Mutations in a nanobody designed against nucleoid-associated protein CMN76_19420

The surface that the nanobody covers on this Spirochaetia protein consists of a short glycine-rich loop, the strands on either side of it and neighbouring helices. The target sequence may represent only one domain. All structures and binding outcomes here are computed, and none comes from an experiment.

Target: MENMSFAEMFKNLGGMKSKMEEAKKKIERITVTGEAGAGMVSARMDGSGKLLSVNVDERLLDPKEKDLMEELVTGAVNDAQARMKEAVAHEIRSATGMDIPGLGGMFG

Starting nanobody: EVQLVESGGGLVQAGESLRLSCAASGSVSGITSVGWYRQPPGKQREGVAAILKKGKLLYAESVKGRFAISKANAKNTVYLQMNSLRPEDTAVYYCKVDTPSPGYWGQGTQVTVSS

Numbering is sequential along each chain rather than by an antibody scheme. Target residues are labelled as such, and all others belong to the nanobody. Each round mutates the running best, initially the starting design, and is compared with it. Only improvements are carried forward.

Round 1 tests K54A in CDR2, where the lysine forms a salt bridge with target E65 and a hydrogen bond to the backbone of target K64. The mutation is predicted to be tolerated, with little change either way. Alanine makes no lasting contact, and K53 leaves target L68, so these interactions appear dispensable.

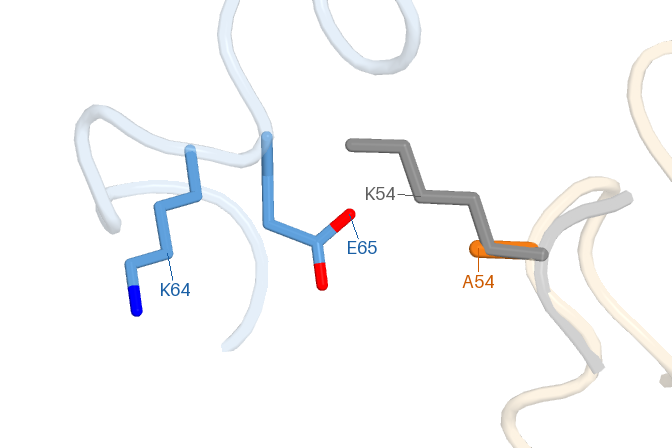
K54A near target K64 and E65, with the old side chain gray, the new one orange and target residues blue. Throughout, dashed lines are the polar contacts of just the one model drawn; the description keeps to bonds found in a majority of the models.

Round 2 makes D98N in CDR3. The aspartate rests on target A36 and hydrogen-bonds to the backbone of target G37. This change is predicted to be damaging, and the nanobody has no reliable placement. Asparagine is nearly the same size, which suggests that the charge or the paired acceptor oxygens matter.

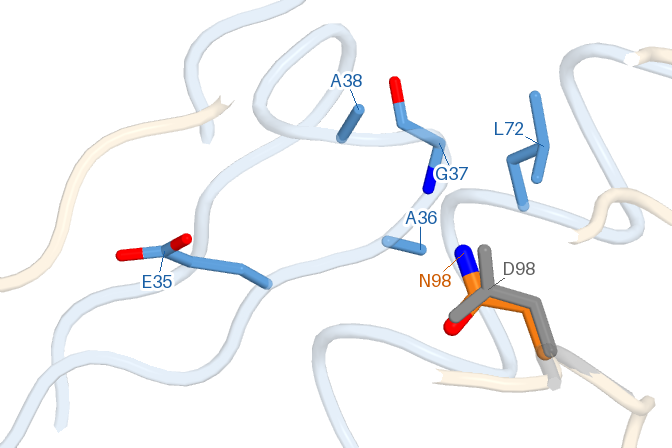
D98N laid onto the earlier design's pose, with target E35 to A38 and L72.

Round 3 combines L58F, at a CDR2 leucine lying against target M40 and R59, with D98Q, at the aspartate on target A36 and G37. Together they are predicted to be damaging. The binding geometry is uncertain, and this round cannot separate their effects.

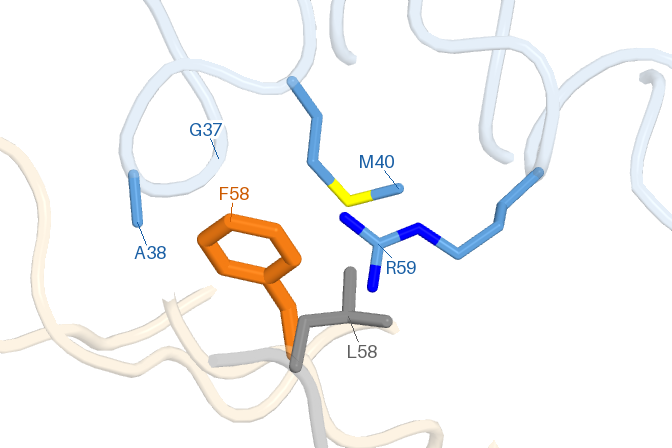
L58F with target G37, A38, M40 and R59.

Round 4 applies D98Q alone, again replacing the side chain bonded to target G37. It is predicted to be severely damaging, with no dependable pose. A longer, neutral amide probably cannot reproduce that backbone bond, and it could by itself explain the previous result.

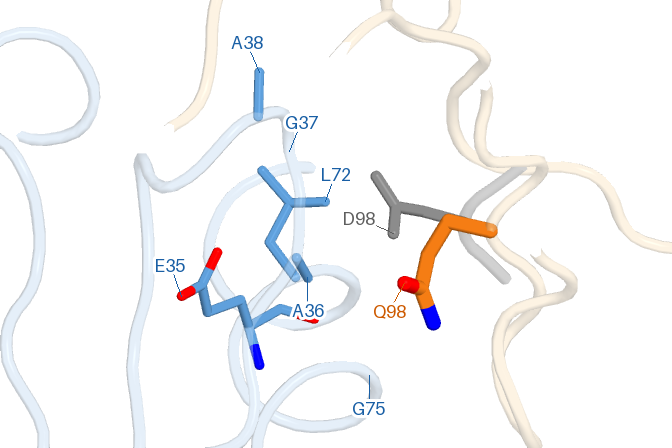
D98Q with target E35 to A38, L72 and G75.

Round 5 introduces L58Y at the leucine touching target M40 and R59. The mutation is predicted to be advantageous and enters the running best. Tyrosine keeps both contacts and also reaches target A38, while K56 gains a hydrogen bond to the backbone of target R59 and W105 loses one to target D79. The broad ring plausibly covers the loop's edge more fully.

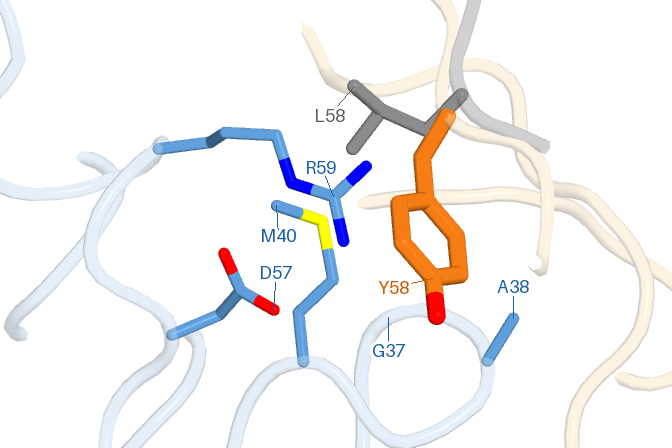
L58Y with target G37, A38, M40, D57 and R59.

In round 6, D98H replaces the aspartate that meets target A36 and G37. The prediction is that it is severely damaging. Again no trustworthy pose emerges. Like both amides, the bulkier imidazole lacks a negative charge, consistent with a need for a short carboxylate here.

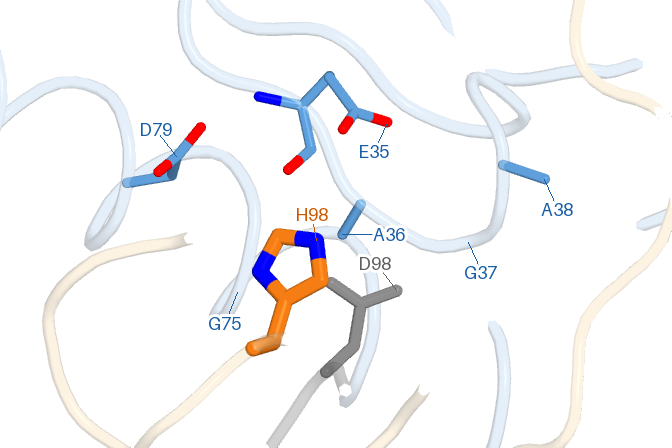
D98H with target E35 to A38, G75 and D79.

Round 7 pairs Y59S in CDR2 with K96E in CDR3. Y59 only grazes target R59, whereas K96 forms a salt bridge with target D79 and bonds to the backbone of target E35. The pair is predicted to be damaging. S59 makes a backbone hydrogen bond with target R59, but E96 has no stable partner, and T32, K53 and P100 lose packing on target L72, L68 and E71, respectively. Charge reversal beside acidic residues is a likely cause, though it is not isolated.

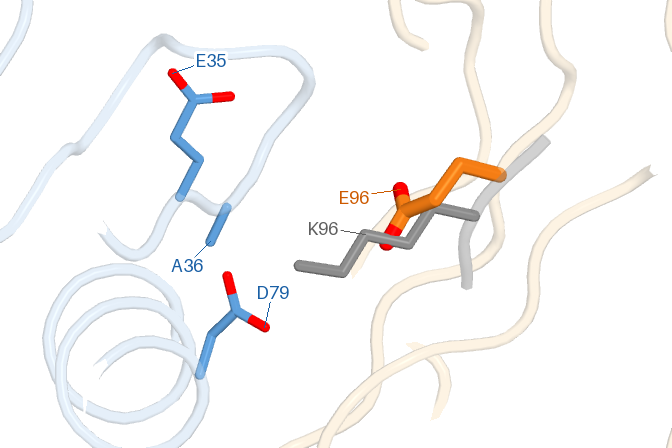
K96E with target E35, A36 and D79.

Round 8 tests K96H, changing only the lysine that links target E35 and D79. This substitution is predicted to be damaging. Histidine merely brushes target E35, and although K56 gains a salt bridge with target E65, T32 and P100 lose helix contacts. The shorter, mostly neutral side chain probably lacks the necessary reach and charge.

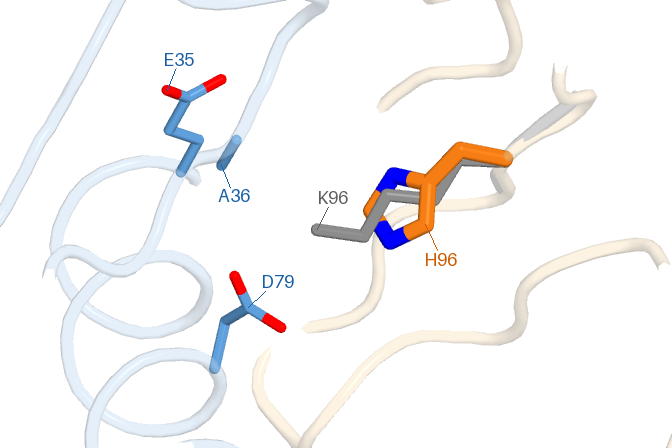
K96H with target E35, A36 and D79.

Round 9 joins L52M, at a CDR2 leucine against target M40 and L68, with K96I, at the lysine bonded to target E35 and D79. The combination is predicted to be damaging. M52 touches target G37, L68 and L72, several nearby contacts rearrange, and I96 makes no persistent contact. Loss of the lysine's charge may be responsible, leaving the effect of methionine unknown.

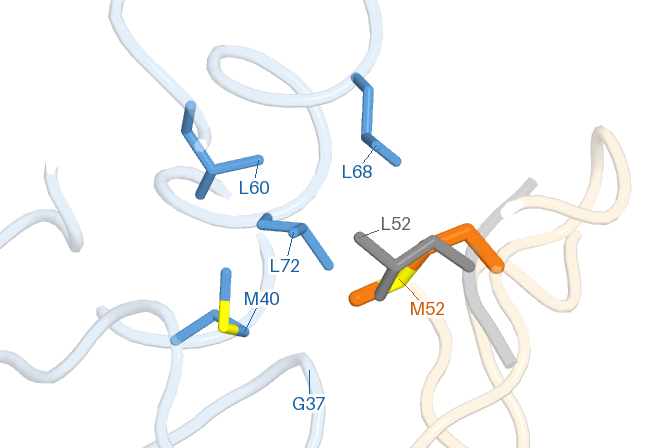
L52M with target G37, M40, L60, L68 and L72.

In round 10, Y58F removes the hydroxyl from the ring lying on target A38, M40 and R59. It is predicted to be tolerated, with no clear gain, so tyrosine stays. Phenylalanine keeps target M40 and R59 but not A38, and K53 leaves target L68. The ring therefore seems to matter more than the hydroxyl or the extra contact.

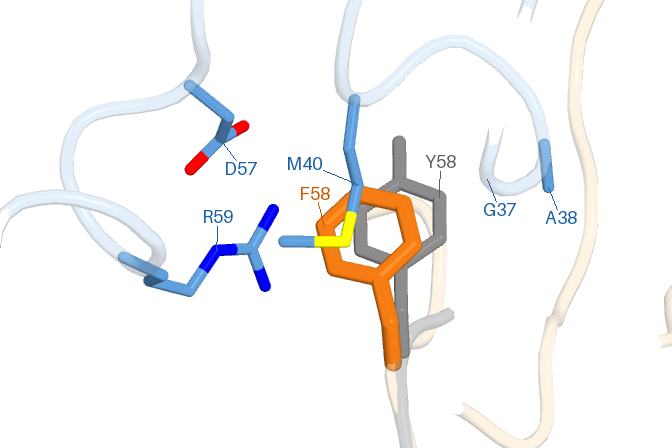
Y58F with target G37, A38, M40, D57 and R59.

Round 11 makes A50W at a CDR2 alanine in faint contact with target G37 and A38. This mutation is predicted to be severely damaging. Tryptophan presses against target G37, A38 and M40 and bonds to the backbone of target G37, but Y58 loses target A38 and K56 loses its bond to target R59. Despite its added contacts, the indole probably crowds the loop.

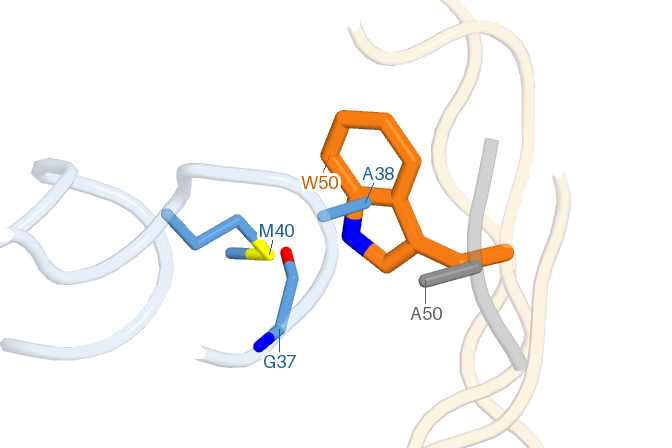
A50W with target G37, A38 and M40.

Round 12 combines D98Q, at the aspartate on target A36 and G37, with P102G, at a CDR3 proline resting on target N78. The two are predicted to be severely damaging, and the pose is unresolved. Since D98Q alone behaves similarly, the glycine offers no apparent rescue.

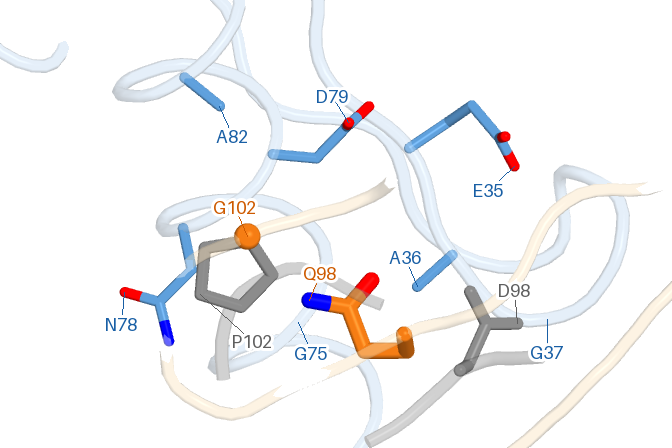
D98Q and P102G with target E35 to G37, G75, N78, D79 and A82.

Round 13 tests Y58P with P100F. Y58 covers target A38, M40 and R59, while P100 in CDR3 lies on target E71 and T74 and makes a backbone hydrogen bond with target N78. The variant is predicted to be damaging. P58 retains only target M40, F100 loses target T74, and the contacts of T32, K53 and K56 shift. Reduced packing or altered backbone shape at either site could explain this.

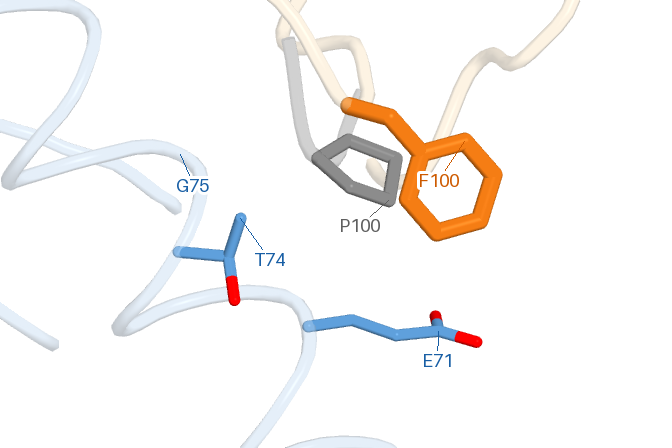
P100F with target E71, T74 and G75.

Round 14 makes K96R, at the lysine engaging target E35 and D79, and T99N, at a CDR3 threonine skimming target G75. The prediction for this pair is damaging. Arginine preserves both interactions but approaches the positively charged target R83, N99 has no regular contact, and T32 and P100 lose helix packing. Repulsion or bulk may contribute, although the asparagine could also be responsible.

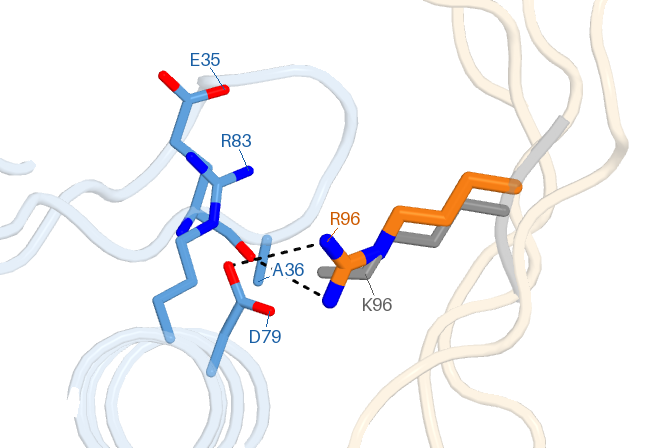
K96R with target E35, A36, D79 and R83.

Round 15 pairs K56L, at the CDR2 lysine bonded to the backbone of target R59, with P102R, at the proline on target N78. The pair is predicted to be advantageous, and both mutations join the running best. L56 lightly touches target L60 and L68, and R102 has no consistent partner. Y37 gains a hydrogen bond and K96 a salt bridge, both with target E35, and R45 is no longer close to the like-charged target R83, while T32 and K53 lose packing on target L72 and L68. These indirect changes may explain the gain, which cannot be assigned to either mutation.

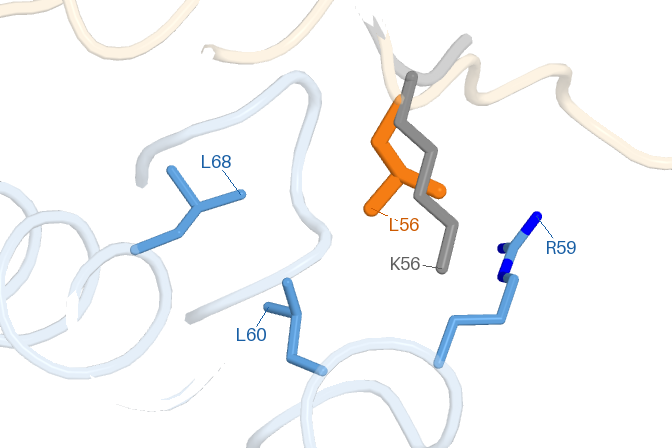
K56L with target R59, L60 and L68.

Round 16 introduces L57W in CDR2 and T99L in CDR3, at residues that only graze target R59 and G75, respectively. Together they are predicted to be damaging. W57 makes a backbone hydrogen bond with target R59, L99 remains marginal, and L56 settles against target E65 and L68. However, the newly gained Y37 and K96 interactions with target E35 disappear, which may outweigh these additions.

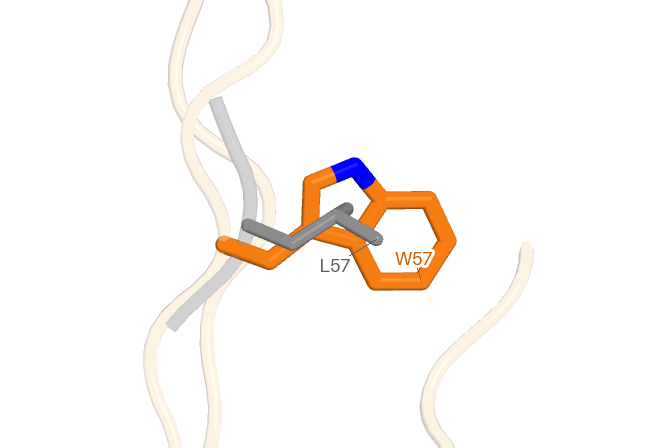
L57W, with no target residue near enough to be drawn.

Round 17 combines K53W, at a CDR2 lysine salt-bridged to target E71, with Y58V, at the ring on target A38, M40 and R59. This variant is predicted to be severely damaging. W53 lies on target L68 and hydrogen-bonds to target E71, while V58 keeps only target M40 and R59. The lost charge pair, the lost ring or both may account for the decline.

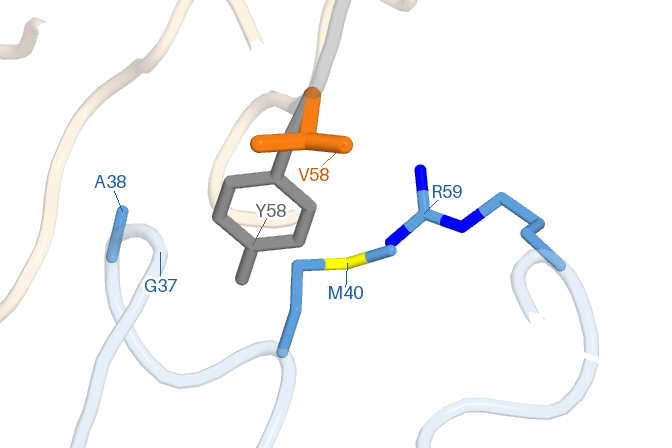
Y58V with target G37, A38, M40 and R59.

The best design overall comes from round 15 and carries K56L, L58Y and P102R. It is predicted to be far better than the start, although confidence in its modelled interface is moderate.

Final nanobody: EVQLVESGGGLVQAGESLRLSCAASGSVSGITSVGWYRQPPGKQREGVAAILKKGLLYYAESVKGRFAISKANAKNTVYLQMNSLRPEDTAVYYCKVDTPSRGYWGQGTQVTVSS

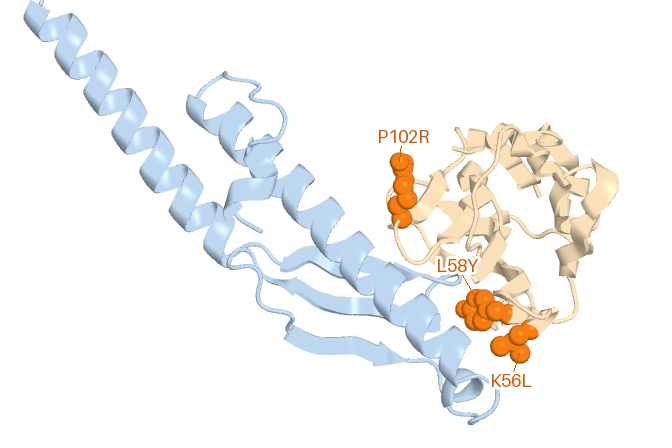
The final complex, with the target pale blue, the nanobody pale orange and side chains that differ from the start as orange spheres.

Against this target, the predictions favor a close fit around the loop at target G37 to G39. That means aspartate at position 98 to bond to its backbone, an aromatic ring at 58 over target M40 and R59, and a small residue at 50. They also favor lysine at 96 beside acidic target E35 and D79, with framework Y37 also engaging target E35. On the helices, the favored design retains L52 against target L68, K53 paired with target E71, and T32 and P100 packed on that glutamate, although none of these is tested alone. L56 and R102 are supported only as a pair, and the salt bridge from position 54 appears optional. The predictions argue against amides or histidine at 98, removing the positive charge at 96, and adding contacts by forcing bulk against the loop.